Designing a nanobody against a DUF1844 protein

A methionine sits on one of this target's helices, a turn away from a pair of arginines. Nearby lie glutamates, serines and a tail ending in greasy side chains. The target is a DUF1844 domain-containing protein from Nostocales, possibly a single domain of it, and the binder is a nanobody of 122 residues.

Target sequence: MVNYVPTFLGSVQKAIACTPNNNPNTEAYTQEVLPAARKIRQLAEELGKNQPSTEQMKEAISLLVKIFEVKQVDMEERRERLEEILNIHQLQNTFPEIMSSLKEPILI

Starting binder: QVQLVESGGGLVQAGGSLRLSCAASGRDSIPIQMGWFRQAPGKERDIVAAIKTILGDTYYADSVKGRFTISRDNAKNTVYLQMNSLKPEDTAVYYCNARAVNLGSGERYDSWGQGTQVTVSS

All structures and binding outcomes here come from computation, and none is measured. Numbering runs sequentially along each chain rather than by an antibody scheme. Each design changes the template, meaning the best binder so far, which begins as the starting sequence.

1. Q: Binder L103, in CDR3, just grazes target P96 and E97. Is the predicted effect of L103N on affinity enhancing, neutral or detrimental? A: Neutral, so the template stays. The asparagine finds no lasting partner. Such a marginal leucine probably contributes little, leaving little to lose.

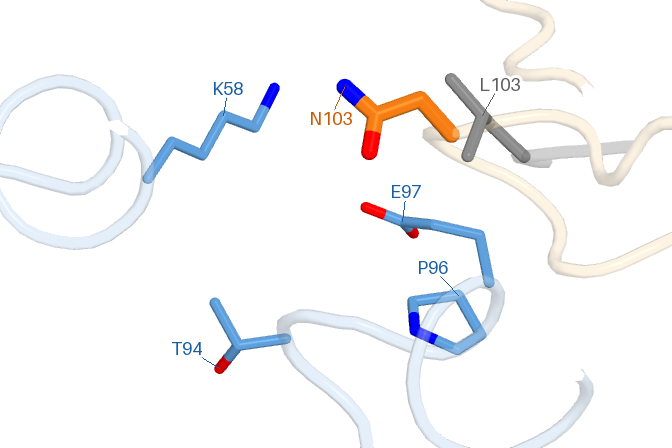
L103N is shown near target P96 and E97, with the old side chain gray, the new one orange and target residues blue. The close-ups each come from a single predicted structure, whose polar contacts are dashed; the discussion ignores those that don't recur across predictions.

2. Q: Binder L55, in CDR2, nestles among target V65, M75, R78, R79 and L102, and its backbone hydrogen-bonds to R78. Imagine a version differing only by L55W. How would its predicted affinity compare? A: Far lower. The model cannot place this binder reliably, so there are no new contacts to read. The bulky indole probably overfills the space that leucine occupies.

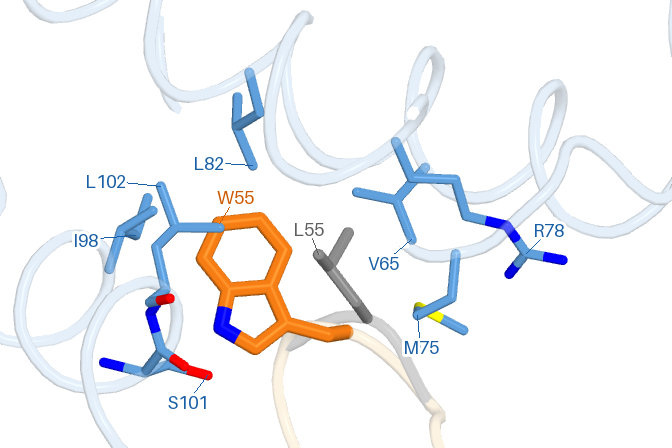
L55W is overlaid on the template's pose near target V65, M75, R78 and L102.

3. Q: Binder I32, in CDR1, rests against target E97, S100 and S101. How does I32K stack up against the template on predicted binding? A: Far behind, with no trustworthy binding mode. A lysine beside a glutamate sounds attractive, but a charge hemmed in at an interface must shed water, and a salt bridge may not repay that cost.

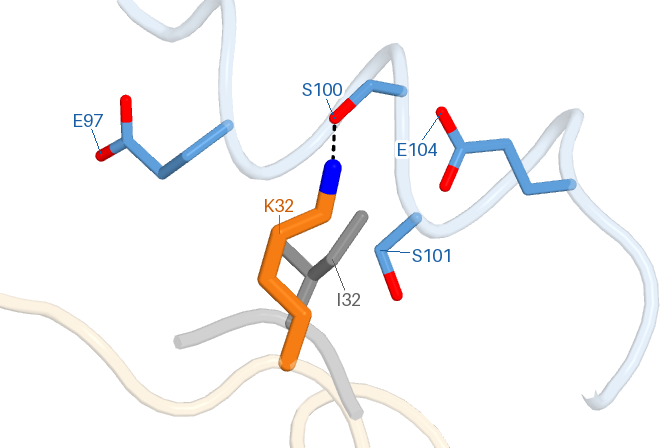
I32K is shown with target E97, S100, S101 and E104.

4. Q: Binder D57, in CDR2, touches target M75 and forms a salt bridge with R79. How would D57N change the modelled engagement with the target? A: It weakens it greatly. N57 still touches M75, but the bridge is gone. Binder Q33, L55 and V101 also lose packing against target L107, R78 and E97, respectively. Asparagine has nearly the shape of aspartate, so the missing charge is the likely cause.

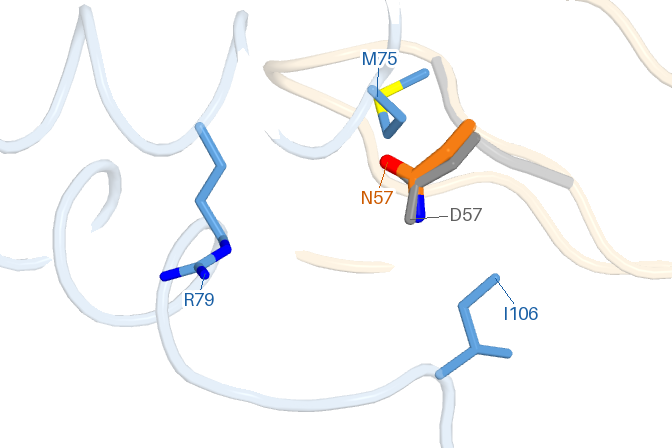
D57N is shown with target M75, R79 and I106.

5. Q: Return to binder L55, set among target V65, M75, R78, R79 and L102. Does L55I enhance predicted affinity, harm it or leave it alone? A: It harms it. I55 keeps only M75 and L102. Binder I54 gains target E97, but I32 slips off S101, Q33 loses its packing on L107, and K52 loses its hydrogen bond to S101. Isoleucine branches closer to the backbone than leucine, which probably spoils the fit and shifts the neighbours.

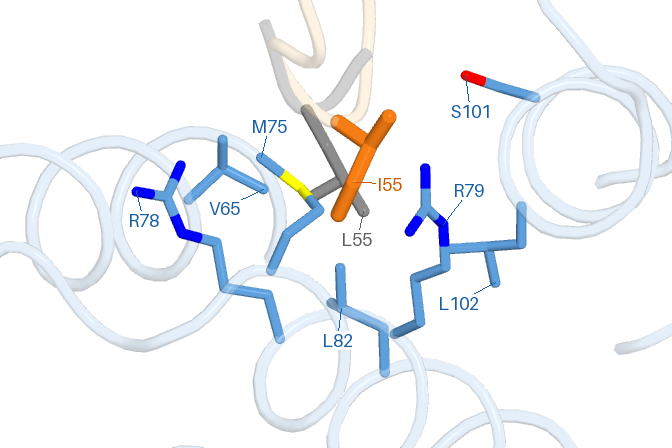
L55I is shown with target V65, M75, R78, R79 and L102.

6. Q: Binder K52, in CDR2, hydrogen-bonds to the backbone of target S101 and E104 and lies against S101 and I106. If the only difference is K52Y, how does predicted affinity compare? A: It is much lower, and the complex becomes uncertain. Lysine's charged tip can serve several carbonyl oxygens at once, which a rigid ring bearing a hydroxyl probably cannot imitate.

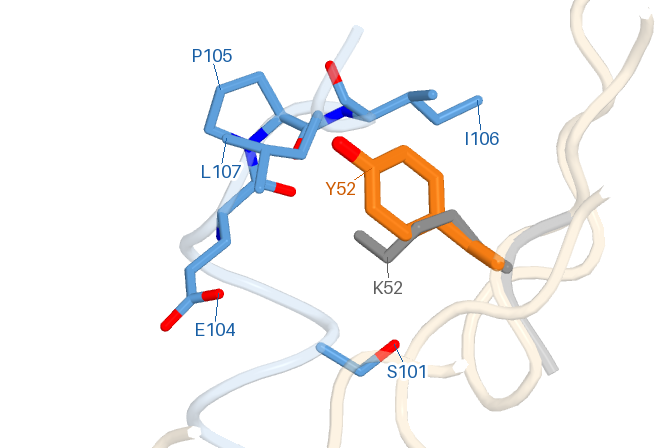
K52Y is overlaid on the template's pose near target S101, E104 and I106.

7. Q: Binder L55 reaches target V65 and L102 as well as M75, R78 and R79. Where does L55V stand against the template on predicted binding? A: Far behind, without a dependable placement. Valine branches early, like isoleucine, and is smaller too. With larger, smaller and equal-sized replacements all losing, this pocket seems to select for leucine's particular shape.

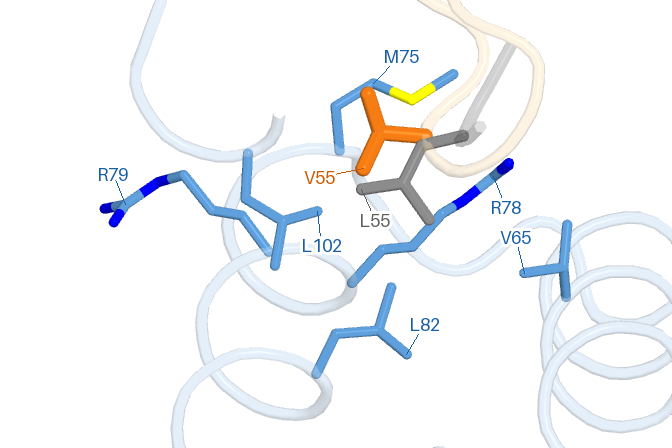
L55V is shown with target V65, M75, R78, R79 and L102.

8. Q: What would I32V do to modelled engagement, given that binder I32 touches target E97, S100 and S101? A: It leaves engagement about unchanged, and the template stays. V32 keeps E97 and lets go of the serines. Those contacts seem dispensable while the side chain remains compact and nonpolar.

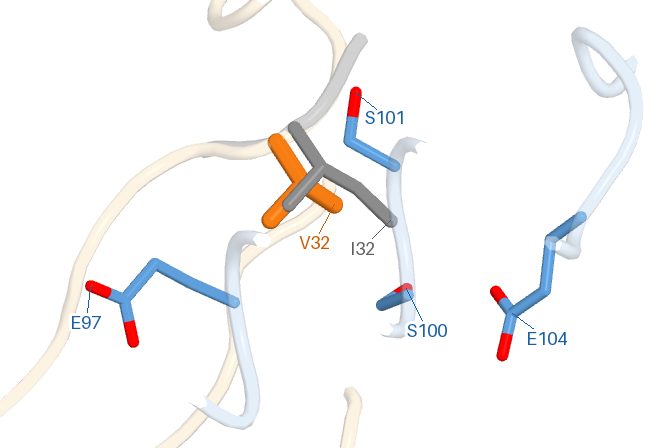
I32V is shown with target E97, S100 and S101.

9. Q: Stay with binder I32, against target E97, S100 and S101. Would you class the predicted effect of I32R as enhancing, neutral or detrimental? A: Strongly detrimental. No convincing complex emerges. Arginine fares like lysine while valine is tolerated, suggesting that length, positive charge or both are unwelcome here, despite the nearby glutamates.

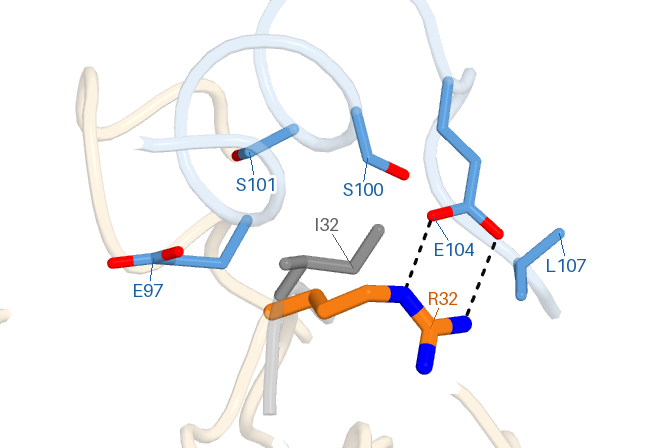
I32R is shown with target E97, S100, S101 and E104.

10. Q: Picture the template with K52N, replacing the binder lysine that bonds to the backbone of target S101 and E104. How would predicted affinity compare? A: It falls far below the template's, and the binder's position is unresolved. Asparagine can donate hydrogen bonds, but it is short and neutral, and probably cannot reach the same carbonyls.

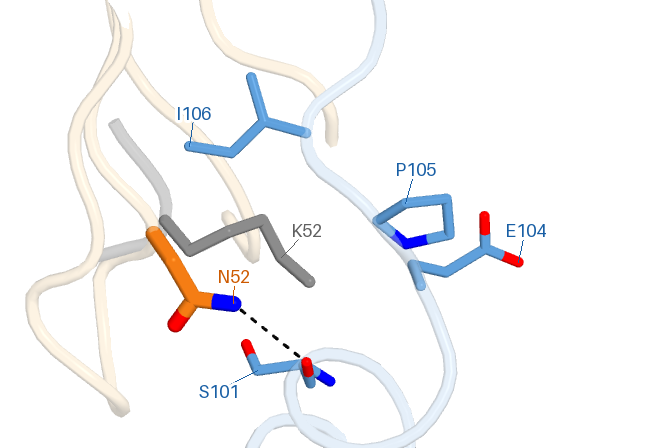
K52N is shown with target S101, E104, P105 and I106.

11. Q: Binder V101, in CDR3, touches only target E97. How does V101L measure up on predicted binding? A: It comes out ahead and becomes the template. L101 keeps E97 and reaches P96, whose ring offers a nonpolar surface. That added coverage seems to outweigh losses at target E104, namely the salt bridge from binder R99 and the packing from R108.

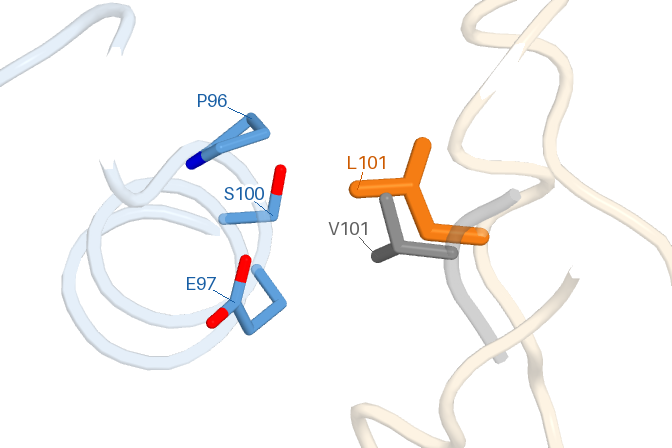
V101L is shown with target P96, E97 and S100.

12. Q: Binder L101 now lies against target P96 and E97. How would L101K alter modelled engagement? A: It weakens it, so leucine stays. K101 gives up that packing and hydrogen-bonds to target S100, while binder R108 loses its own bond to that serine. The lysine appears merely to take over an existing partner at the price of nonpolar contact.

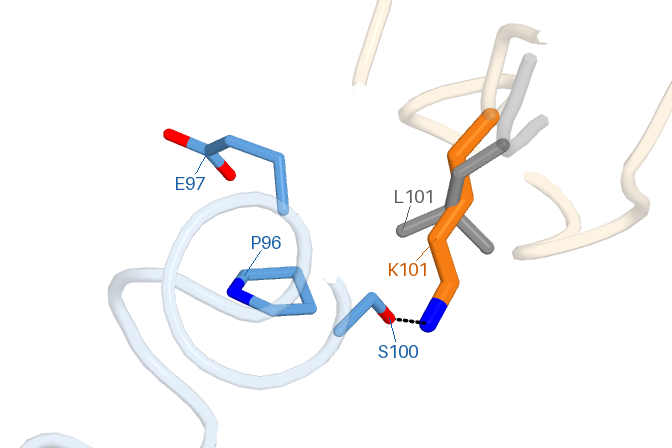
L101K is shown with target P96, E97 and S100.

13. Q: Binder T58, in CDR2, only brushes target I106. Is T58P predicted to be enhancing, neutral or detrimental? A: Neutral, and it is not carried forward. P58 makes the same faint contact. Proline restricts the backbone, but this peripheral position apparently accommodates it without benefit.

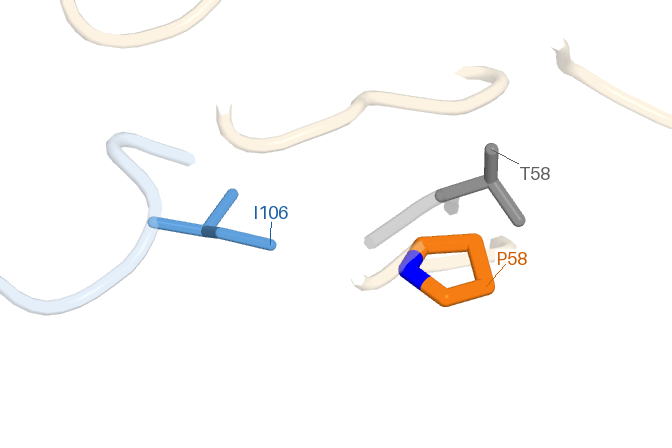
T58P is shown with target I106.

14. Q: Consider a binder differing only by L101F, at the leucine touching target P96 and E97. How would its predicted affinity compare? A: Higher, making this the new template. F101 holds both partners and extends to S100, although binder I32 loses S100 and L55 loses V65. Aromatic rings often sit well against proline, and the broader face probably covers this patch more fully.

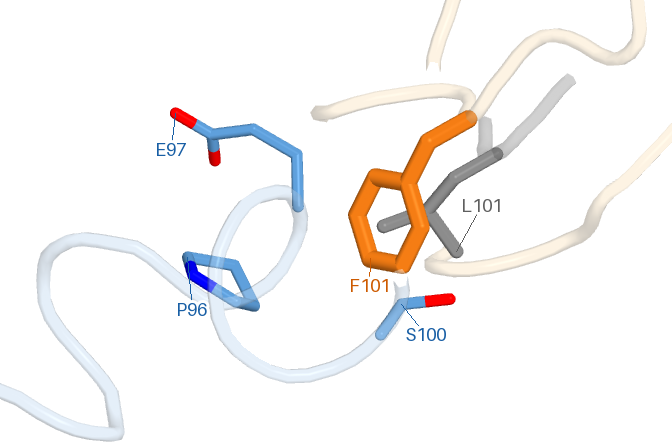
L101F is shown with target P96, E97 and S100.

15. Q: Binder K52 still bonds to the backbone of target S101 and E104. How does K52Q rank against the F101 template on predicted binding? A: Far behind, with no reliable docking arrangement. Glutamine is longer than asparagine yet also fails, suggesting that a neutral amide cannot replace the charged tip, or still falls short.

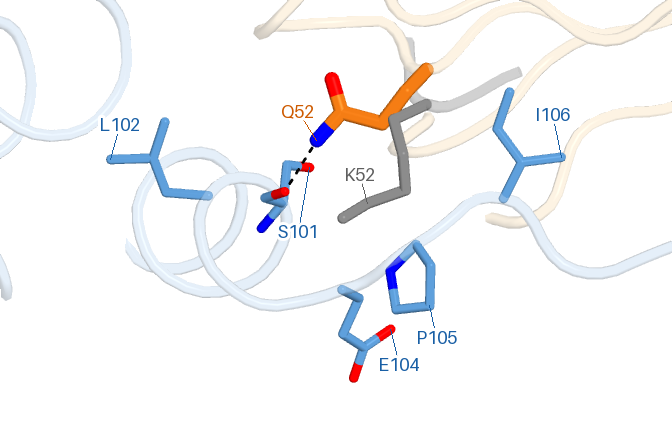
K52Q is shown with target S101, L102, E104 and I106.

16. Q: With F101 in place, how would K52Y affect modelled engagement, replacing the binder lysine beside target S101, E104 and I106? A: It again weakens it sharply, leaving the complex ill-defined. The gain in CDR3 apparently cannot compensate for removing this CDR2 anchor.

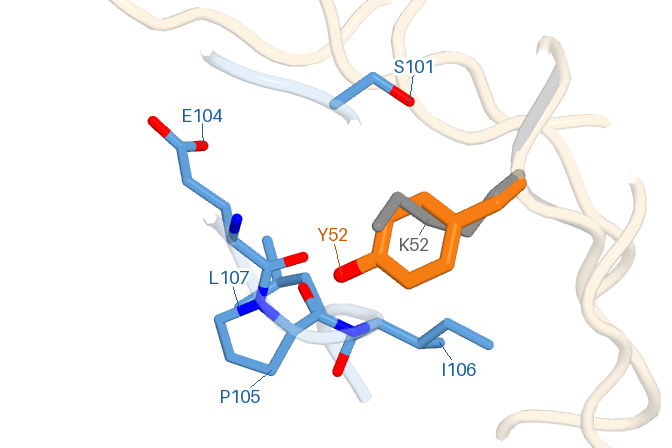
K52Y is overlaid on the template's pose near target S101, E104, P105 and I106.

17. Q: Binder D57 touches target M75 and pairs with R79. How would you classify the predicted effect of D57R on affinity? A: Severely detrimental. The model settles on no credible arrangement. The change removes the acid and probably sets a positive charge against R79. Together with D57N, it argues that this position needs a negative charge.

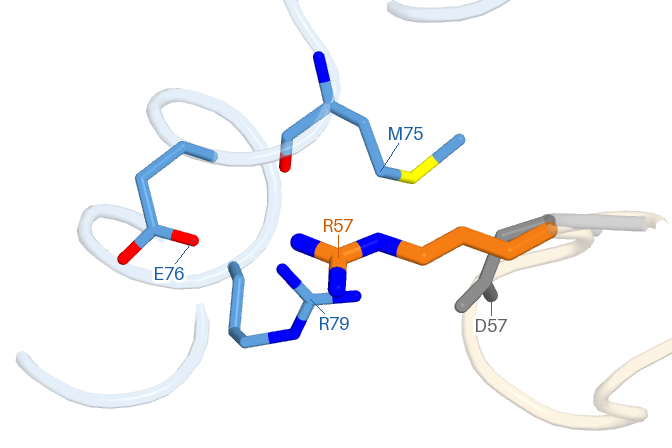
D57R is overlaid on the template's pose near target M75, E76 and R79.

18. Q: Suppose the sole change is K52H, at the binder residue bonded to the backbone of target S101 and E104. How would predicted affinity compare? A: Far lower, with the binding mode in doubt. Histidine is shorter, stiffer and mostly uncharged at neutral pH. Like the other replacements, it lacks the combination of reach and charge that this site seems to require.

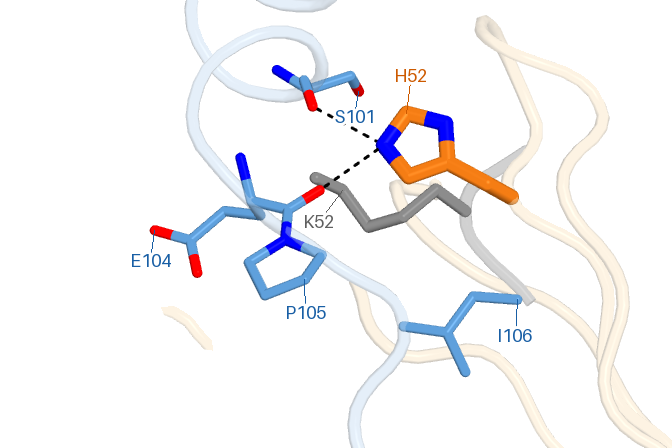
K52H is shown with target S101, E104, P105 and I106.

19. Q: Binder F101 covers target P96, E97 and S100. How does F101I stack up on predicted binding? A: Behind, so phenylalanine stays. I101 keeps P96 and E97 but misses S100, and binder L55 regains target V65 without making up the difference. The smaller side chain probably covers too little of the patch.

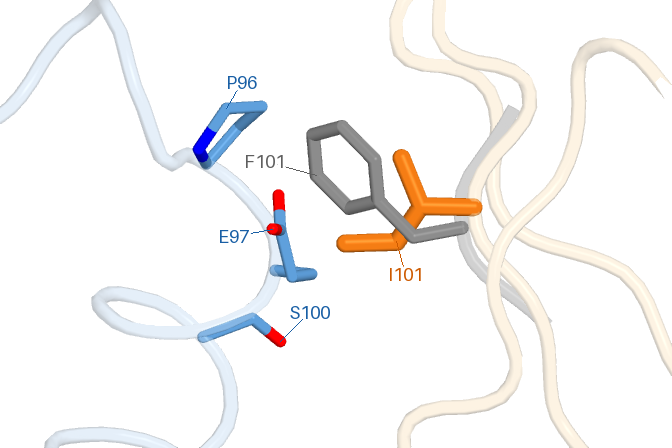
F101I is shown with target P96, E97 and S100.

The best design overall is design 14, which differs from the start only by V101F, reached by way of leucine. Its predicted binding is far better than the starting binder's, though the modelled interface is only moderately confident.

Final binder: QVQLVESGGGLVQAGGSLRLSCAASGRDSIPIQMGWFRQAPGKERDIVAAIKTILGDTYYADSVKGRFTISRDNAKNTVYLQMNSLKPEDTAVYYCNARAFNLGSGERYDSWGQGTQVTVSS

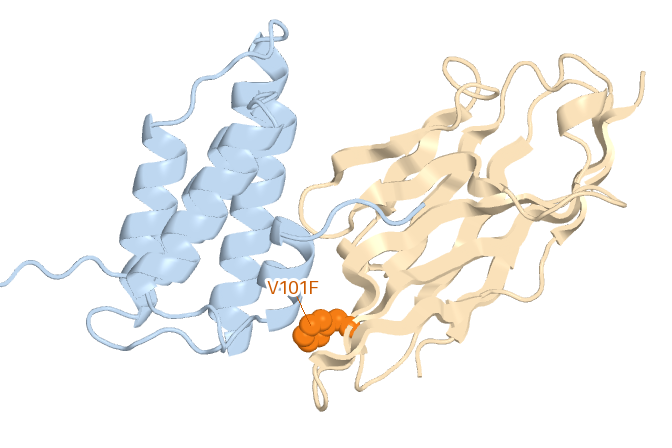
The whole final complex is shown with the target pale blue, the binder pale orange and the changed side chain, F101, as orange spheres.

What does this target want from a binder? The predictions favor an interface anchored in CDR2: lysine at 52 for the backbone of target S101 and E104, leucine at 55 for the pocket around M75 and L102, and aspartate at 57 opposite R79. They favor a broad nonpolar side chain at binder 101, phenylalanine being the best tried, over target P96, E97 and S100. At binder 32, a compact isoleucine or valine serves.

Binder 58 and 103 each tolerate the change tried, without gain. Other modelled contacts go untested, including binder Q33, I47 and Y59 along the target's tail, and the salt bridges from binder R72 to target E69 and binder R108 to target E104.

The predictions argue against replacing K52, resizing or reshaping L55, and neutralizing or reversing the charge of D57. They also discourage lysine or arginine at 32 and lysine at 101, however inviting the target's neighbouring E97 looks.